# Substitutions in a minibinder against an Oleiphilus pyrophosphokinase

The target was 2-amino-4-hydroxy-6-hydroxymethyldihydropteridine pyrophosphokinase, a folate biosynthesis enzyme, from an unclassified Oleiphilus. Its binding site was formed by loops and parts of strands and helices, with a mix of aromatic, polar and charged side chains.

Target sequence: MKALLSLGSNLENPVSQVNKAIDAIAHQDAISLIAKASLYSSSPRGPQDQDDYVNSAVLIDTALSPEHLLNVVQRIEKDFGRIKTRVWGERVIDIDIVFYGTETLRLTEPDLQIPHKEALIRDFVLVPCIEIAPNWKLPDGSGLQQHLEHCVTHKLSKIDRNLACS

Starting minibinder, 73 residues: QPMSREEILFEEFKLFFELLGVSEAEIRRIFDRLVELFRARRPEEFQRELRRHFHLGRDRNQVARLFEQYLGQ

The predicted pose of the binder on its target:
Amino acid sequence: MKALLSLGSNLENPVSQVNKAIDAIAHQDAISLIAKASLYSSSPRGPQDQDDYVNSAVLIDTALSPEHLLNVVQRIEKDFGRIKTRVWGERVIDIDIVFYGTETLRLTEPDLQIPHKEALIRDFVLVPCIEIAPNWKLPDGSGLQQHLEHCVTHKLSKIDRNLACS
Amino acid sequence: QPMSREEILFEEFKLFFELLGVSEAEIRRIFDRLVELFRARRPEEFQRELRRHFHLGRDRNQVARLFEQYLGQ
Repeated sequence: MKALLSLGSNLENPVSQVNKAIDAIAHQDAISLIAKASLYSSSPRGPQDQDDYVNSAVLIDTALSPEHLLNVVQRIEKDFGRIKTRVWGERVIDIDIVFYGTETLRLTEPDLQIPHKEALIRDFVLVPCIEIAPNWKLPDGSGLQQHLEHCVTHKLSKIDRNLACS
Repeated sequence: QPMSREEILFEEFKLFFELLGVSEAEIRRIFDRLVELFRARRPEEFQRELRRHFHLGRDRNQVARLFEQYLGQ
């Protein structure tokens, strides 16, 4: 089964965190990495003392159920940890299952629908996904590109490969 | 009258629901619950409530940052 995962970080050298998370996904026995997107930077909302966000995506093939894939993703997030000085539990990395196959899926623990409509209106999800899966078909038969026209822009910039640090 | 910090936070919080078709009344109910949990200093319950309403990690992180900015002093 093919799936798209969205990755994001704005903590602890976000370029390095996103690249390490992609490597962690690729090393999972039950996951085959098919493609990885470029890294995209954008400005966060709120306090200006934050790092820019770095977002990316991966296209994977897996035999894992959506529930088991979620467990794997959550384990990777947990292994990367949290920033202790941020009491409200900010994670160093976020990895979201944004698309899984061509059907609408409903998980029961947690109560989650895939795709969720949030994924279809966030350019930091759609732009990297379109790069690596431009022909992805959503359950309603629409493509990702047509949804991008309705996003609030975060002014994403592709990160130059020669300037990206590991 | 200048807006309170909580009122400014609410206006910023509403932006996360842009294009999702959620009514302002529902956004207010979600906001008031999160404010309650934040002021009661219940971070685990705050995070569980965020996960009910925001399915992307970036959005959850950014909401938490805004609450810290406007209510954390």

The binder's fourth helix and the preceding loop lay against target residues including Tyr53, Glu118 and Phe124, while its second, third and fourth helices met target Trp88. All structures and effects on binding described here came from a structure prediction model, not from laboratory measurement. A script made each candidate from the current lead, initially the starting design.

## Candidate 1: proline 43 to phenylalanine, glutamine 62 to phenylalanine

With phenylalanine at both positions, the binder was far less likely to bind than the starting design, by the model. Binder Phe62 still rested on target Pro44 and Tyr53, but its ring could not make glutamine's hydrogen bonds to target Gln50 and the Arg45 backbone. Binder Phe43 reached target Val87 and Trp88, while binder Phe38 and Phe46 lost contact with that tryptophan. Either disruption could have been responsible.

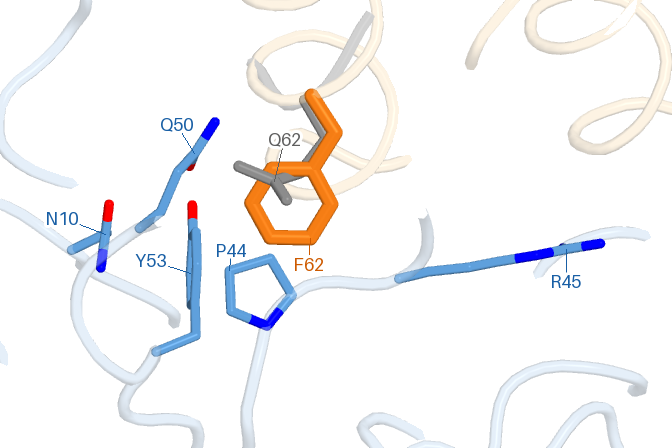
Glutamine 62 (gray) to phenylalanine (orange), with target Pro44, Arg45, Gln50 and Tyr53 (blue). The close-ups each come from a single predicted structure, whose polar contacts are dashed; some don't hold up in repeat predictions, and the text doesn't count them.

## Candidate 2: glutamate 68 to isoleucine

This fourth-helix substitution performed about the same as the current lead in silico and was not kept. Binder Ile68 stayed against target Trp88 but gave up glutamate's salt bridge to target Arg86. That charge pair therefore seemed dispensable when a hydrophobic side chain took its place.

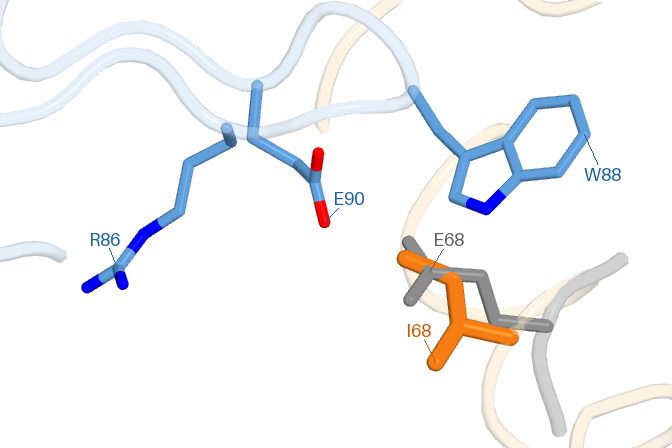
Glutamate 68 to isoleucine, with target Arg86, Trp88 and Glu90.

## Candidate 3: isoleucine 8 to glutamine, asparagine 61 to arginine

The pair was inferior to the current lead by the score. Binder Asn61 had hydrogen-bonded to target Tyr53 and Asp94. Arginine instead leaned on Tyr53, formed a salt bridge with Asp94 and bonded to the target Arg91 backbone. A short amide may have fitted better there. Binder position 8 had no steady target contact in either form, although it could have affected the fold.

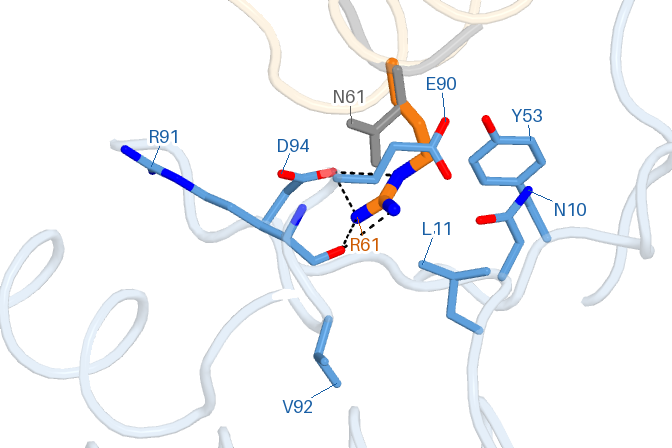
Asparagine 61 to arginine, with target Tyr53, Arg91 and Asp94.

## Candidate 4: leucine 15 to methionine

By the model, methionine left the binder about as likely to bind as the current lead, which stayed in place. Binder Leu15, in the first helix, had only grazed target Arg45. The longer, flexible methionine settled against it, with no evident benefit.

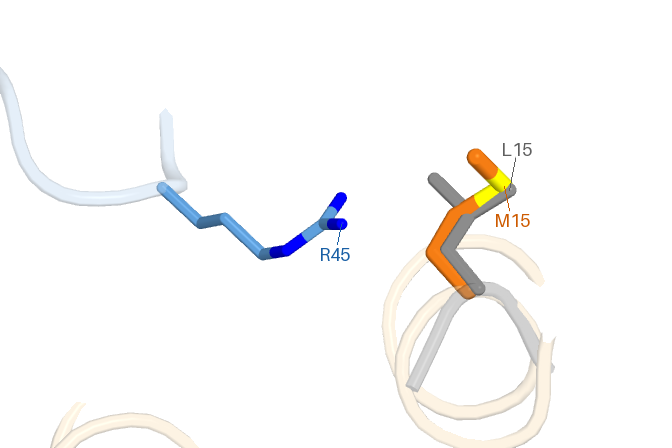
Leucine 15 to methionine, beside target Arg45.

## Candidate 5: glutamine 47 to alanine

The alanine variant outperformed the current lead in silico and replaced it. Binder Gln47, in the third helix, had hydrogen-bonded to the backbone of target Trp88, whereas alanine only brushed target Trp88 and Gly89. Elsewhere, binder Ala64 gained contact with target Glu90. A small, helix-favoring residue may have let this target loop sit more comfortably, outweighing the lost bond. Subsequent candidates carried Ala47.

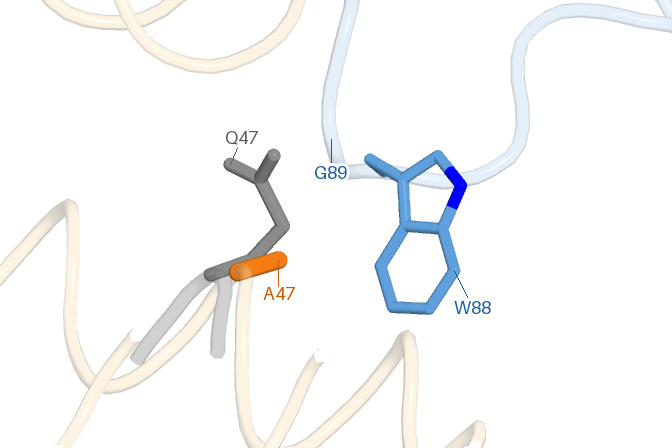
Glutamine 47 to alanine, with target Trp88 and Gly89.

## Candidate 6: arginine 58 to glutamine

Glutamine here made binding less likely than for the current lead, by the model. Binder Arg58, near the start of the fourth helix, had lain against target Tyr53 and Phe124 and hydrogen-bonded to target Ser42 and Asn55. Glutamine kept all but the Ser42 bond, and binder Asn61 also lost its bond to target Tyr53. Arginine's long reach and flat, charged tip probably suited this aromatic and polar pocket better.

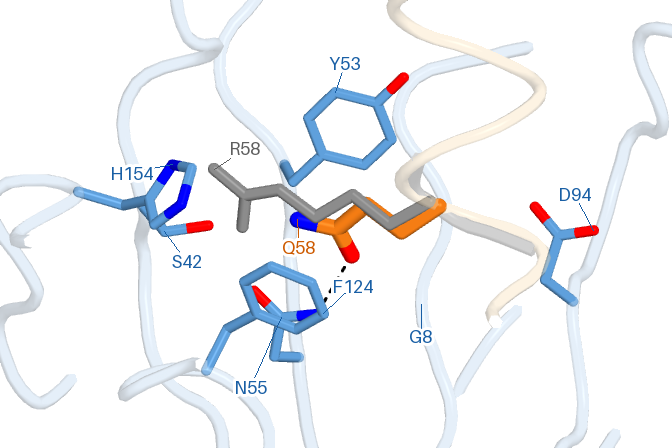
Arginine 58 to glutamine, with target Ser42, Tyr53, Asn55 and Phe124.

## Candidate 7: aspartate 59 to glutamate, glutamate 68 to glutamine

Together these substitutions underperformed the current lead in silico. Binder Glu59 kept the salt bridge to target Arg122 and added packing against it and target Phe124, while remaining near the negative target Glu118. Binder Gln68 exchanged the salt bridge with target Arg86 for a hydrogen bond to target Glu90. At target Arg45, binder Glu18 gained a salt bridge and binder Phe16 lost contact. These mixed changes pointed to no single cause.

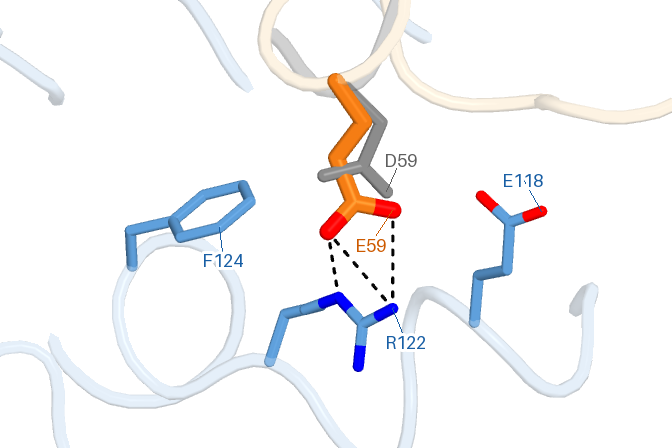
Aspartate 59 to glutamate, with target Glu118, Arg122 and Phe124.

## Candidate 8: phenylalanine 54 to methionine, arginine 58 to lysine

By the score, this candidate was far inferior to the current lead. Binder Lys58 kept arginine's hydrogen-bond partners and aromatic neighbors, and binder position 54 only skimmed target Glu118 before and after. Binder Leu56 lost its backbone bond to Glu118 and gained contact with target Ala119. The contacts did not explain so large a drop. Lysine may have imitated arginine poorly, or Phe54 may have supported the binder's loop.

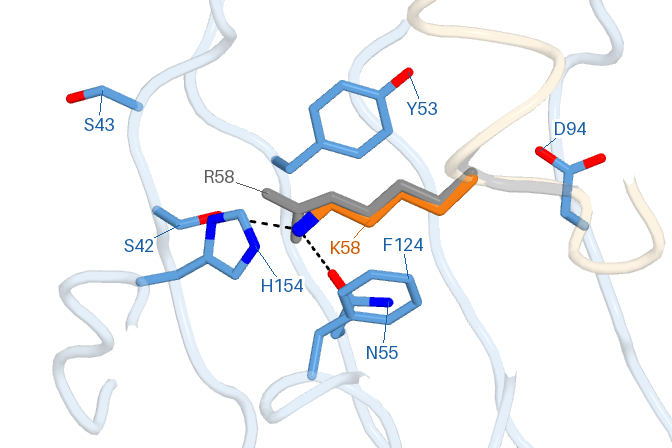
Arginine 58 to lysine, with target Ser42, Tyr53, Asn55 and Phe124.

## Candidate 9: leucine 19 to glycine, arginine 58 to glutamine

The model rated this combination less likely to bind than the current lead. Binder Gln58 again missed target Ser42, and binder Asn61 again lost its bond to target Tyr53. Binder Leu19 had made only glancing contacts, and glycine retained just the one with target Ile121. Since Gln58 had underperformed alone, any cost of the glycine remained uncertain.

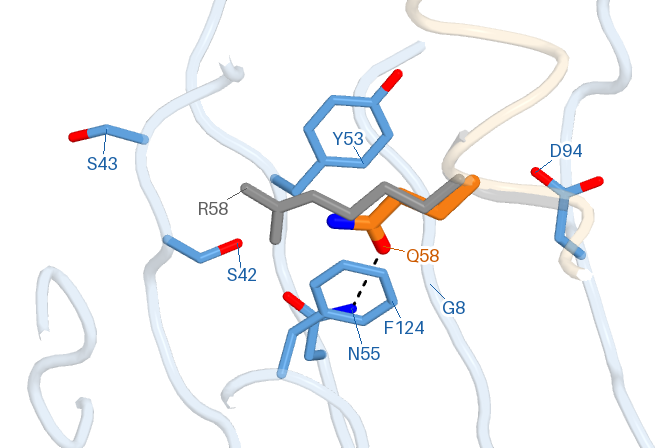
Arginine 58 to glutamine, with target Ser42, Ser43, Tyr53, Asn55 and Phe124.

## Candidate 10: phenylalanine 46 to histidine

Histidine at this third-helix position underperformed the current lead in silico. Both rings touched target Trp88, but the smaller, more polar histidine was plausibly a poorer partner for it. Other contacts shifted too: binder Pro43 left target Val87, and binder Leu20 and His55 lost hydrogen bonds to target Lys117 and His116, respectively.

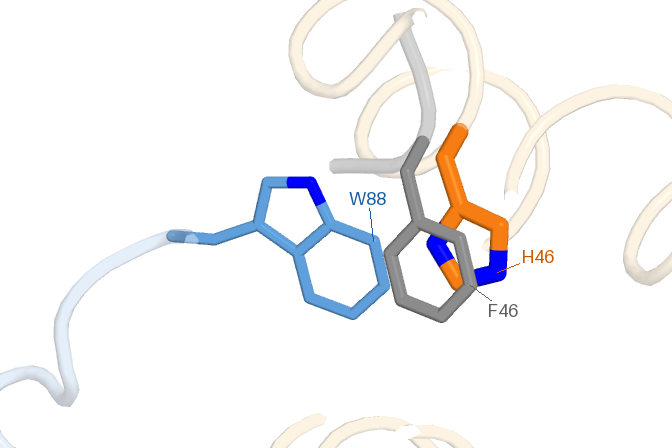
Phenylalanine 46 to histidine, beside target Trp88.

## Candidate 11: leucine 56 to glutamine, arginine 58 to lysine

This pair was far less likely to bind than the current lead, by the model. The binder could not be placed reliably, so its new contacts were unknown. Binder Leu56 had nestled among target Asp96, Glu118, Arg122, Phe124 and Val125. Making it polar while also replacing binder Arg58 may have disturbed two neighboring anchors at once.

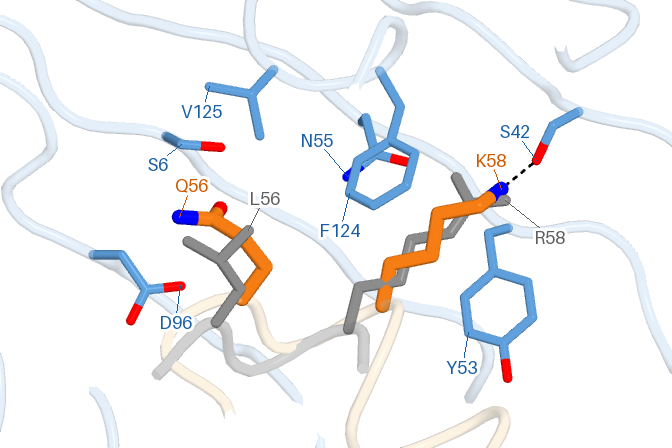
Leucine 56 to glutamine and arginine 58 to lysine, with target Tyr53, Asp96, Phe124 and Val125.

## Candidate 12: leucine 20 to phenylalanine, alanine 64 to isoleucine

The two larger side chains underperformed the current lead by a wide margin in silico. Binder Phe20 stayed on target Glu118 and Ile121 but lost leucine's packing and backbone hydrogen bond with target Lys117. Binder Ile64 touched target Trp88 and Glu90, as alanine had. Crowding was a possible cause at either position.

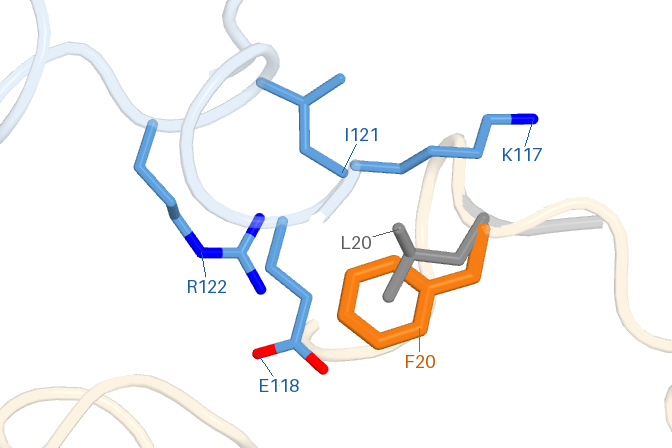
Leucine 20 to phenylalanine, with target Lys117, Glu118 and Ile121.

## Candidate 13: histidine 55 to arginine

Arginine in this loop was far inferior to the current lead by the score. Binder His55 had touched target Leu112 and hydrogen-bonded to target His116 and Glu118. Arginine gained a salt bridge to target Asp111 but lost those bonds and the Leu112 contact, and binder Leu56 lost its backbone bond to target Glu118. The compact histidine ring apparently provided a fit that a new charge pair could not replace.

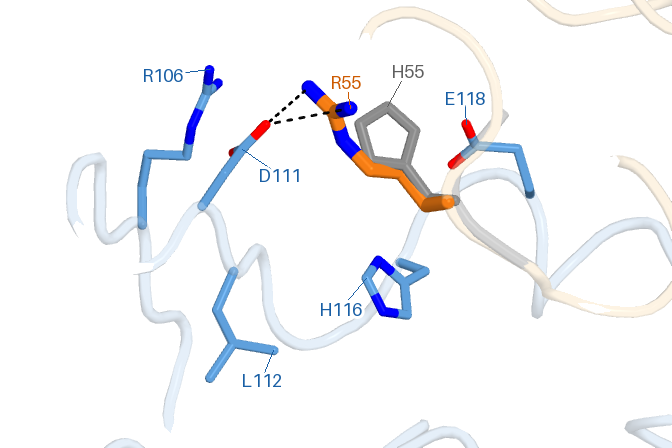
Histidine 55 to arginine, with target Asp111, Leu112, His116 and Glu118.

## Candidate 14: leucine 56 to isoleucine, glutamine 69 to tyrosine

This candidate was superior by the score and became the current lead, carrying both substitutions forward. Binder Ile56 kept packing against target Glu118 and Phe124 and added Ala119. It gave up target Asp96, Arg122 and Val125, along with the backbone bond to Glu118, while binder Asp59 gained packing against target Arg122. Binder Tyr69 lay on target Pro47, as glutamine had. Aromatic rings often pair well with proline, but the gain could have come from either substitution.

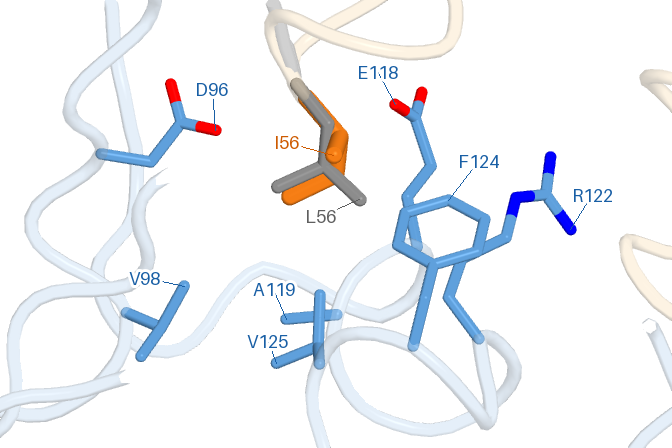
Leucine 56 to isoleucine, with target Asp96, Glu118, Ala119, Arg122 and Phe124.

## Candidate 15: proline 43 to glutamate, phenylalanine 46 to tryptophan

These third-helix substitutions made binding far less likely than for the current lead, by the model. Both new residues still touched target Trp88, but binder position 43 lost target Val87, and binder Ala64 lost target Trp88. The added charge, the larger ring or both may have upset the nonpolar cluster around that tryptophan.

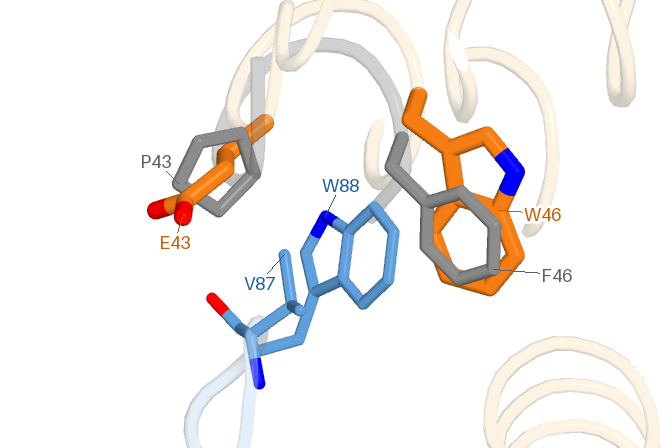
Proline 43 to glutamate and phenylalanine 46 to tryptophan, with target Val87 and Trp88.

## Candidate 16: glutamate 18 to arginine, aspartate 59 to leucine

In silico, the variant lacking these two acidic residues underperformed the current lead. Binder Leu59 lay against target Glu118, Arg122 and Phe124 but could not keep aspartate's salt bridge to Arg122. Binder His55, Arg58 and Asn61 also lost hydrogen bonds. Binder position 18 stayed at the fringe of the interface, making Leu59 the likelier cause, although it was not tested alone.

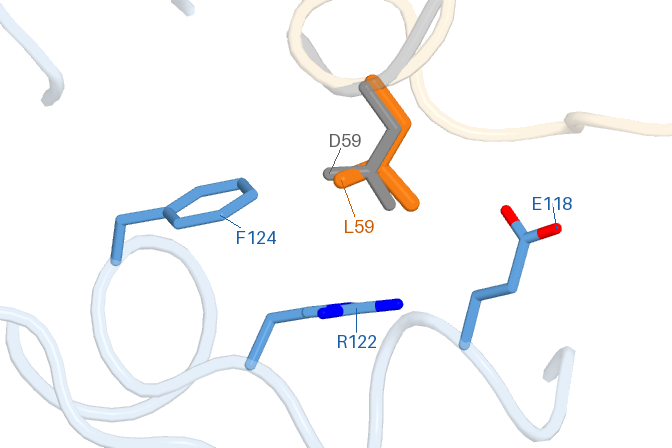
Aspartate 59 to leucine, with target Glu118, Arg122 and Phe124.

## Candidate 17: leucine 19 to methionine, tyrosine 69 to phenylalanine

This pair was comparable to the current lead by the score and was not adopted. Binder Met19 preserved leucine's contact with target Ile121, and binder Phe69 preserved tyrosine's with target Pro47. The tyrosine hydroxyl seemed to matter little, unless the two substitutions offset each other.

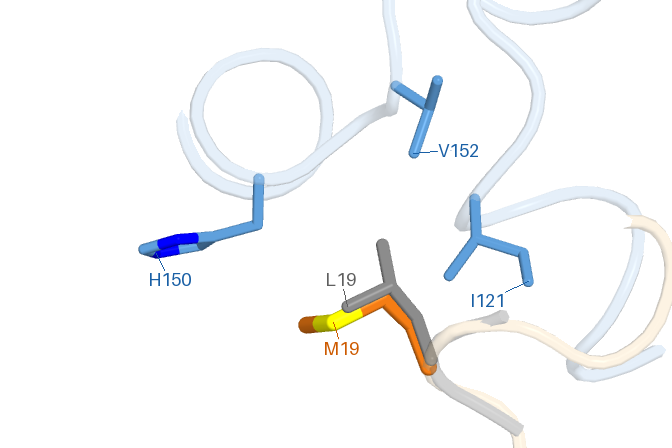
Leucine 19 to methionine, with target Ile121, His150 and Val152.

## Final design: glutamine 47 to alanine, leucine 56 to isoleucine, glutamine 69 to tyrosine

Candidate 14 was the best overall. It outperformed the starting design in silico, and its interface was predicted with confidence.

Final sequence: QPMSREEILFEEFKLFFELLGVSEAEIRRIFDRLVELFRARRPEEFARELRRHFHIGRDRNQVARLFEYYLGQ

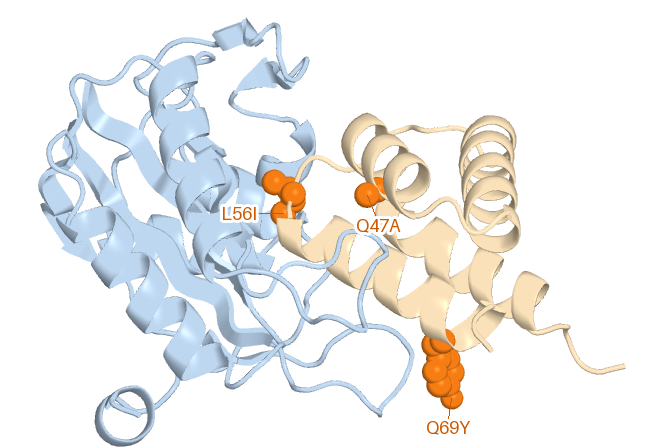
The final complex, with the target in pale blue, the binder in pale orange and the side chains that differ from the start as orange spheres.

## What the predictions favored for this target

At the center of the interface, the predictions favored binder His55 hydrogen-bonded to target His116 and Glu118, and binder Arg58 reaching past target Tyr53 and Phe124 to Ser42 and Asn55. Single substitutions supported both. Paired substitutions suggested, less firmly, a branched hydrophobic residue at binder position 56, aspartate at 59 facing target Arg122, and amides at binder positions 61 and 62 around target Tyr53.

Around target Trp88, the predictions favored a nonpolar cluster of binder Phe38, Pro43, Phe46 and Ala64, with a small alanine nearby at 47. Only positions 46 and 47 were tested individually. At the edges, the best-scoring designs had tyrosine or phenylalanine at binder position 69 against target Pro47, and the binder tolerated methionine at 15 or 19 and isoleucine at 68.

The predictions argued against replacing binder His55 or Arg58, or making Phe46 more polar. Pairs that added bulk at binder positions 20 and 64, or altered Pro43, fared especially poorly. A new salt bridge was no assurance of improvement, particularly where it displaced existing hydrogen bonds.